An arginine ringed by acidic binder side chains was the most distinctive residue of the site on this target, a toxin from Actinomycetota. Facing it was a helical minibinder of 91 residues. All structures and outcomes here were computed, with each mutation judged from a modelled interface and nothing measured.

Target sequence: MLERITVHPRITRRHPDIQAADVEPAWRSAIAVRRRNYDPPEYYAAAGADSHGRLLEMVGVELDDGSLLIFHAMRLTDKMAQELQVRREST

Starting binder: SDLEKELLKLVKELKKKFRAFDDATDPEERKEIREEVKELARQVKALLKKMKHVMSEKKYNRILNMVGLMMMILEEDEYEEEEEEEEEEEQ

In silico complex, binder last:
């Protein structure tokens, strides 16, 4: 059963070169995911490659209906890479 | 009750101000509106806490979750703006 993902339109507004079609697959194939908060609602930071080979950072929140809303996405920054401890695949 | 009318008024003001934030493109204008949204969000949360015992659990959670999502979006937008400012200063 696939988790339902919604991509917030602000992402493309802020980053016109990133479309919803880039974000959803990058999240589903994320190479790193970390829970970010201690209080509800729970949200997560993640890094994943889009279909164009760009490594994206993303933030998503689990909604009451069990779906995931991704409301932040951009090219991976050094700060987020450090938070997620993103590494090359070596195993 | 008077508290319910106050809550509805504050929620309407919050939604309107958040939409104004979402529509604004000038960085200085966005910073000012962001702070106004944060203040309204604090007021809504404070009133919700006072009213928890006298409102339905569904309505309480719906408003609390809406405010939470707005605050998460504002935090990511602020982060994105800081990244953009750093790039401009380097040039």

That arginine was the target's R14. Binder residues D77, E80 and E84, on the third helix, formed salt bridges with it, and D77 and E80 also reached the target's R10. Earlier on that helix, L69, M72 and I73 lay against a patch that included the target's Y43, V61, L69 and F71. Every mutation below was made in the binder, and each candidate was compared with the working design, the best one up to that point.

## Candidate 1: Y79G

Y79G left predicted binding about level. The tyrosine, on the third helix, had rested against target H72 and hydrogen-bonded to target T77. Glycine made no lasting contact, so those interactions seemed to add little in this background. The starting sequence remained the working design.

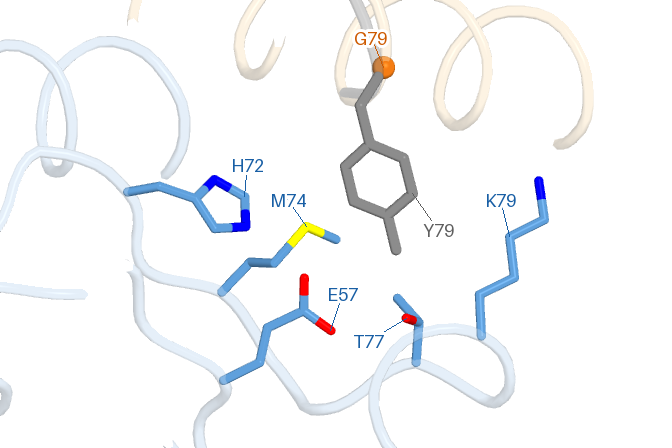
Y79G near target H72 and T77, with the old side chain in gray, the new in orange and target residues in blue. The close-ups each come from a single predicted structure, whose polar contacts are dashed; some don't hold up in repeat predictions, and the text doesn't count them.

## Candidate 2: L69K

L69K was predicted to destabilize the complex and was dropped. The binder's leucine had touched the target's own L69, whereas lysine lay against target V61 and L63. Binder N65 also lost its hydrogen bond to target D64. A charged side chain probably suited this nonpolar surface poorly.

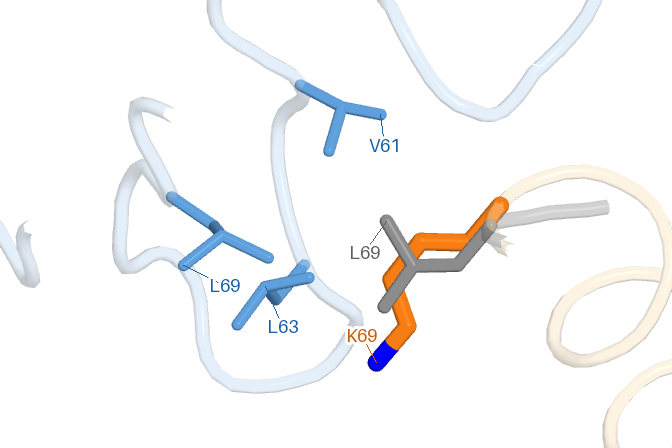
L69K beside target V61, L63 and L69.

## Candidate 3: Y79Q

The Y79Q candidate was a poorer predicted binder and was discarded. Glutamine gave up the tyrosine's contacts with target H72 and T77, but so had glycine. The difference may have lain elsewhere: binder I73 left target R10, and binder E76 lost its salt bridge to R36 while gaining a hydrogen bond to H72.

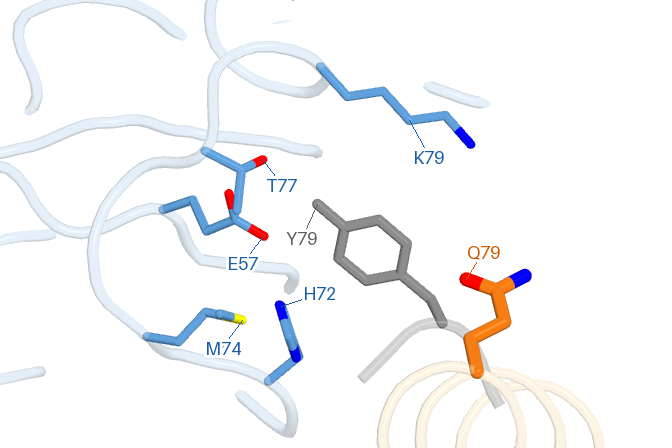
Y79Q with target E57, H72 and T77.

## Candidate 4: E80W

Computed binding fell sharply with E80W, which was rejected. The glutamate had paired with target R10 and R14 and hydrogen-bonded to H72. Tryptophan lay against target H72 and M80 instead, and the binder shifted, pulling its Y79 from H72 and T77. A bulky neutral ring apparently could not replace a charge beside the arginines.

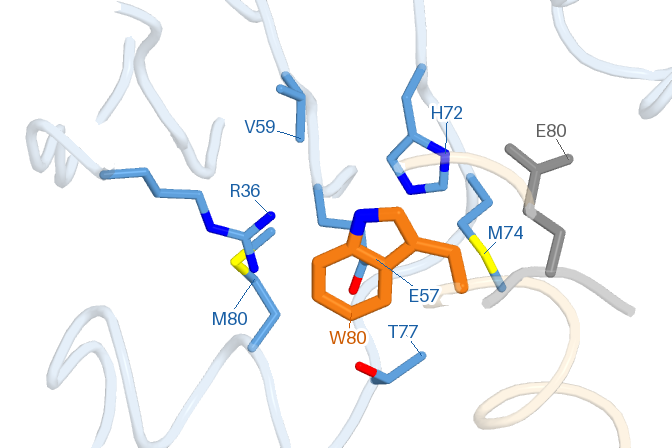
E80W among target H72, M74 and M80.

## Candidate 5: L69K, M72L and E83Q

Together, L69K, M72L and E83Q lowered computed binding, and none was kept. Lysine again met target V61 and L63. Leucine retained the methionine's contacts with target Y43, V61 and F71 but lost P41, while position 83 stayed at the fringe near target T77. L69K had been unfavorable alone and might explain the result.

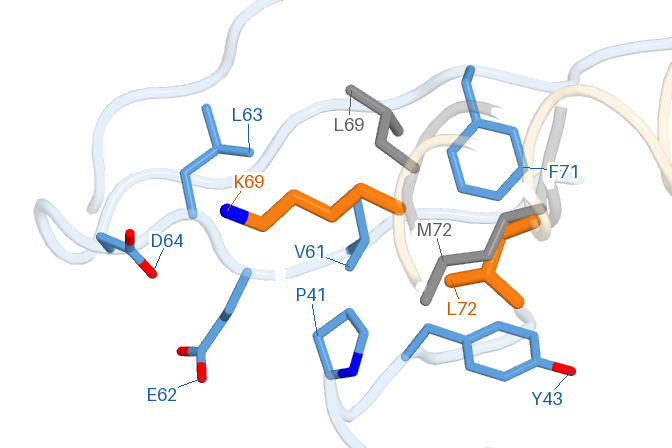
M72L and L69K facing target Y43, V61, L63 and F71.

## Candidate 6: E75M, E76R and Y79R

E75M, E76R and Y79R gave a poorer predicted binder, leaving the working design unchanged. Arginine 76 kept contact with target H72 but lost the glutamate's salt bridge to R36 and its contact with F71. Neither M75 nor R79 engaged the target steadily. Added positive charge may have been unwelcome on this arginine-rich face, though no mutation was isolated.

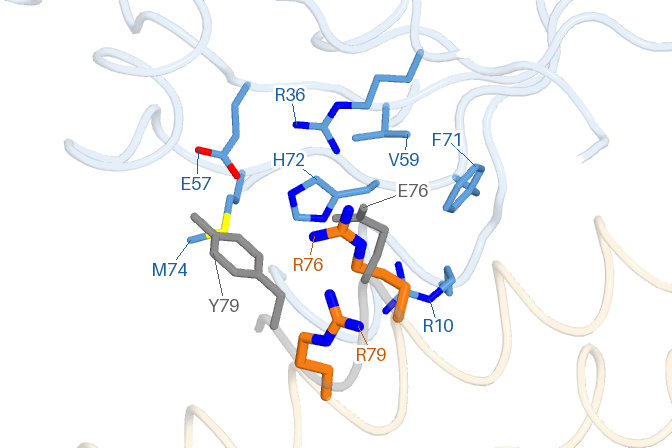
E76R and Y79R near target R36, F71 and H72.

## Candidate 7: E76V

E76V was predicted to stabilize the complex and entered the working design. Valine gave up the salt bridge to target R36 but still sat against F71 and H72, and binder E80 gained a hydrogen bond to target H15. A compact nonpolar group probably fitted these rings better than a carboxylate, which is costly to strip of water.

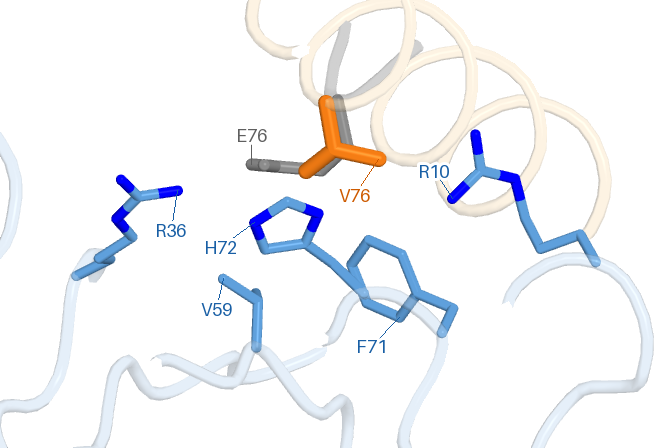
E76V with target R36, F71 and H72.

## Candidate 8: E80S

With E80S, computed binding dropped steeply, so the glutamate stayed. It had bridged target R10 and R14 and hydrogen-bonded to H15 and H72. Serine only grazed this pocket, and the binder moved on the target. Since a small residue fared badly too, bulk alone seemed unlikely to explain the tryptophan result.

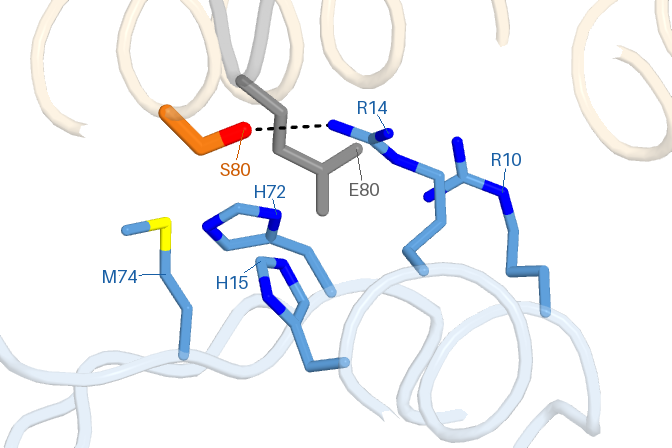
E80S amid target R10, R14, H15 and H72.

## Candidate 9: L69F

L69F made a poorer predicted binder and was set aside. Phenylalanine kept the leucine's contact with target L69 and added V61 and F71, while binder E80 no longer rested against target H15. The contacts did not clearly explain the loss, but touching more hydrophobic surface did not guarantee a better fit.

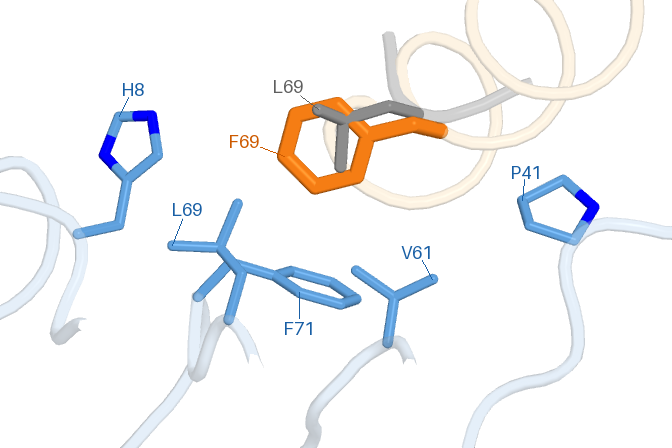
L69F against target V61, L69 and F71.

## Candidate 10: E80D

E80D was predicted to destabilize the complex severely and was not kept. Aspartate held on to target R10 and H15 but lost R14 and H72. It carries the same charge as glutamate on a chain one methylene shorter, which suggested that this position needed reach as well as charge.

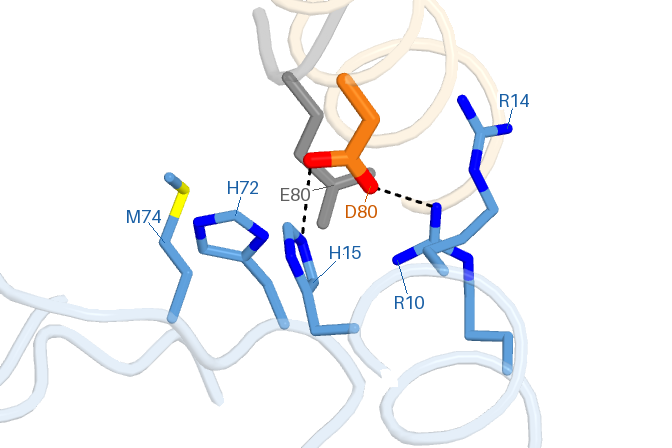
E80D with target R10, R14, H15 and H72.

## Candidate 11: F18Y, L64R and M72I

Computed binding went up with F18Y, L64R and M72I, and all three were carried forward. Position 18, on the first helix, had no stable target contact before or after. Arginine 64 reached target P40, which the leucine had not. Isoleucine 72 kept target Y43 and F71 but released P41 and V61, and binder L69 moved from target L69 to V61. The patch may have repacked more comfortably, but no single mutation could be credited.

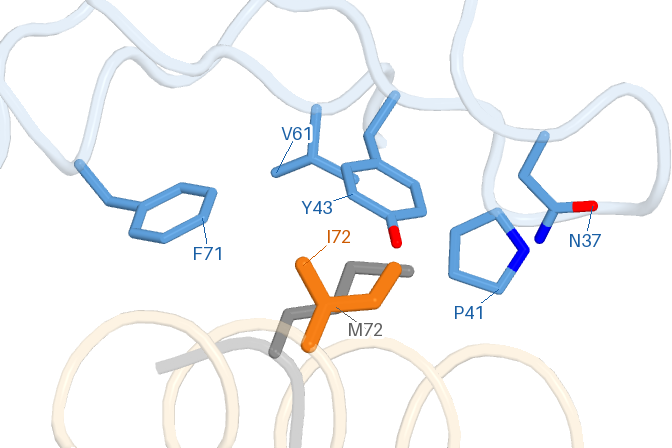
M72I near target P41, Y43, V61 and F71.

## Candidate 12: Y79A

Y79A lowered computed binding, and the tyrosine was retained. In this working design it hydrogen-bonded to target E57 and T77 and lay against H72 and K79, all of which alanine lost. Those richer contacts may explain why removing the ring now carried a cost, when glycine had been tolerated earlier.

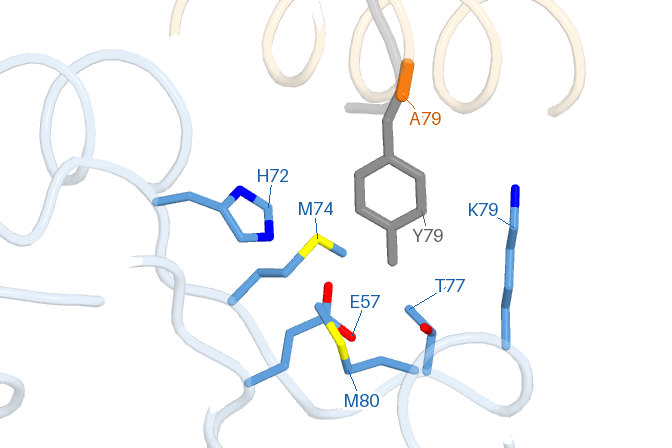
Y79A beside target E57, H72, T77 and K79.

## Candidate 13: E80Y

The E80Y candidate was a much poorer predicted binder and went no further. Tyrosine rested against target R14, H15, H72 and M74, yet made none of the glutamate's salt bridges or hydrogen bonds. Filling the space was apparently no substitute for satisfying the polar groups around it.

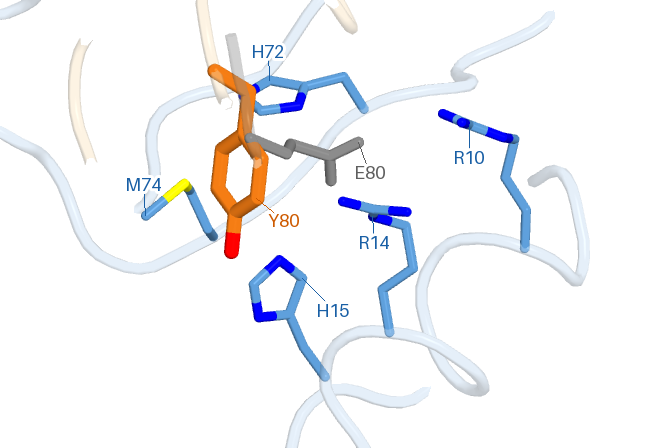
E80Y among target R14, H15, H72 and M74.

## Candidate 14: E83R

E83R made little difference to computed binding and was not adopted. The glutamate, late on the third helix, had touched target T77 and formed a salt bridge with K79. Arginine put a like charge near that lysine without evident cost, perhaps because water screened this edge of the interface.

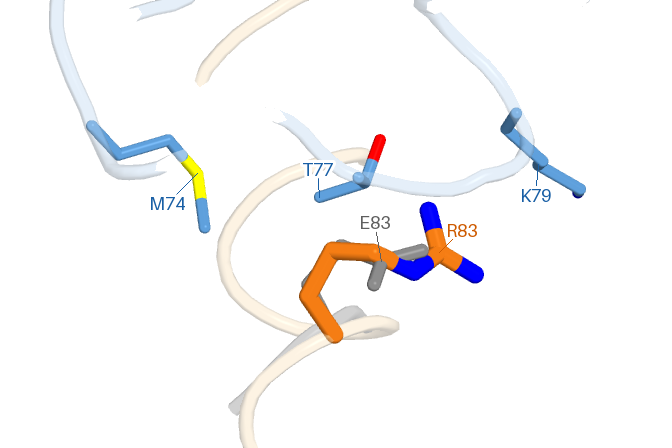
E83R near target T77 and K79.

## Candidate 15: E75R, V76A and E81Q

The combination of E75R, V76A and E81Q was predicted to destabilize the complex and was dropped. Alanine kept target F71 but lost the valine's contact with H72, and binder E80 lost its hydrogen bond to target H15. Position 75 lost a faint contact with target Y43, while position 81 still just brushed R14. Thinner packing at 76 was a plausible cause, though it was not tested alone.

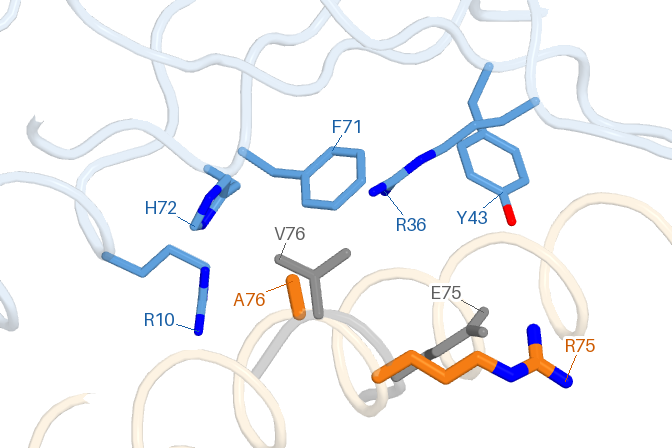
V76A and E75R with target Y43, F71 and H72.

## Candidate 16: E81D

E81D yielded a better predicted binder, which became the working design. The glutamate had only skimmed target R14, whereas aspartate formed a salt bridge with it, and binder D77 gained a backbone hydrogen bond to the same arginine. Here the shorter chain seemed to place its charge better, the reverse of position 80.

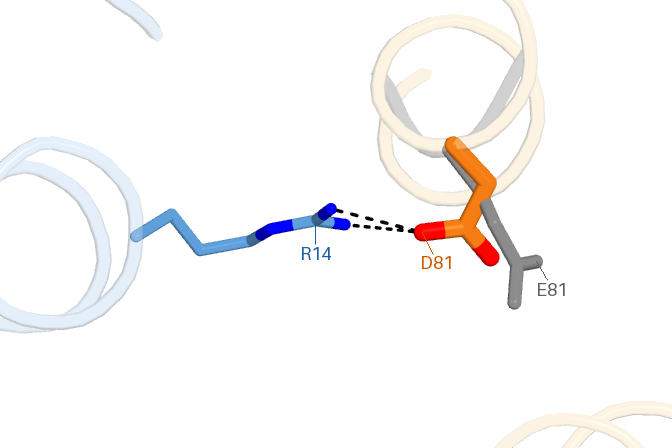
E81D next to target R14.

## Candidate 17: E80W

In the updated working design, E80W sent computed binding far down and was rejected. Tryptophan touched target I11, R14, H15 and H72 and kept a hydrogen bond to H15, but the salt bridges to R10 and R14 vanished. Binder D22, R64 and N65 also lost their earlier partners. The surrounding mutations had apparently not eased the need for glutamate.

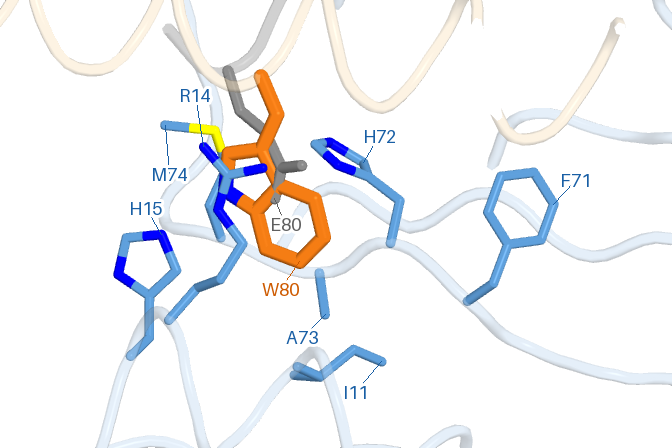
E80W amid target I11, R14, H15 and H72.

## Candidate 18: D22E, V44A and E83Y

D22E, V44A and E83Y left predicted binding essentially unchanged and were not taken up. On the first helix, position 22 traded its salt bridge with target R13 for a glancing contact with H8. Position 44, on the second helix, had no lasting target contact either way. Tyrosine 83 lay against target M74 and T77, while binder positions 83 and 86 lost their salt bridges to K79.

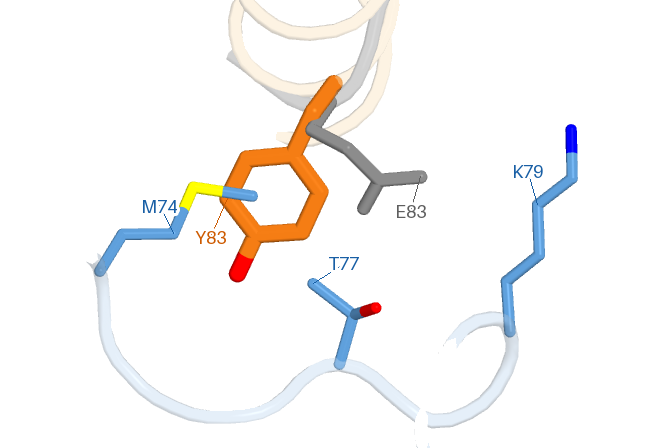
E83Y, shown with target M74, T77 and K79.

## Candidate 19: E83Y

E83Y alone was also predicted to be roughly neutral, so the working design stood. Tyrosine again exchanged the salt bridge with target K79 for contact with M74. The similar outcome suggested that D22E and V44A together had mattered little, and that binder D22's pairing with target R13 was dispensable.

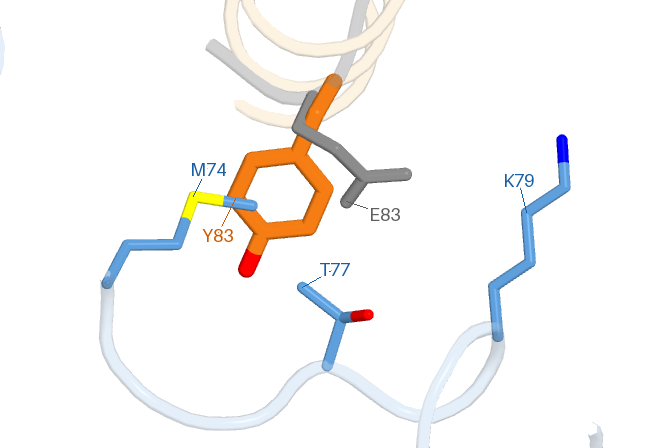
E83Y facing target M74, T77 and K79.

## What the predictions favored

The best design was candidate 16, carrying F18Y, L64R, M72I, E76V and E81D. It was a far better predicted binder than the start, and its interface was modelled with confidence.

Final binder: SDLEKELLKLVKELKKKYRAFDDATDPEERKEIREEVKELARQVKALLKKMKHVMSEKKYNRIRNMVGLMMIILEVDEYEDEEEEEEEEEQ

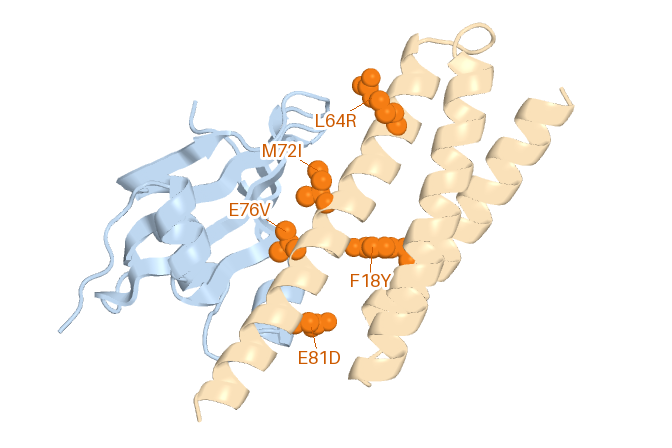
The final complex, with the target in pale blue, the binder in pale orange and side chains that differ from the start as orange spheres.

The predictions favored a third helix that brought acidic side chains to the target's R10 and R14. Binder position 80 needed glutamate, long enough to reach those arginines as well as H15 and H72. Aspartate, serine, tyrosine and tryptophan there all carried large predicted penalties. Aspartate was preferred at 81, alongside D77 and E84, which were never varied.

Against the target's Y43, V61 and F71, the models favored moderately sized aliphatic residues: leucine at 69 and valine at 76, with isoleucine at 72 and 73 less directly supported. Tyrosine at 79 was worth keeping once it reached target E57 as well as T77, while position 83 tolerated acidic, basic and aromatic side chains. The changes to avoid, by these predictions, were lysine or phenylalanine at 69, a charge at 76 and, above all, the loss of glutamate at 80.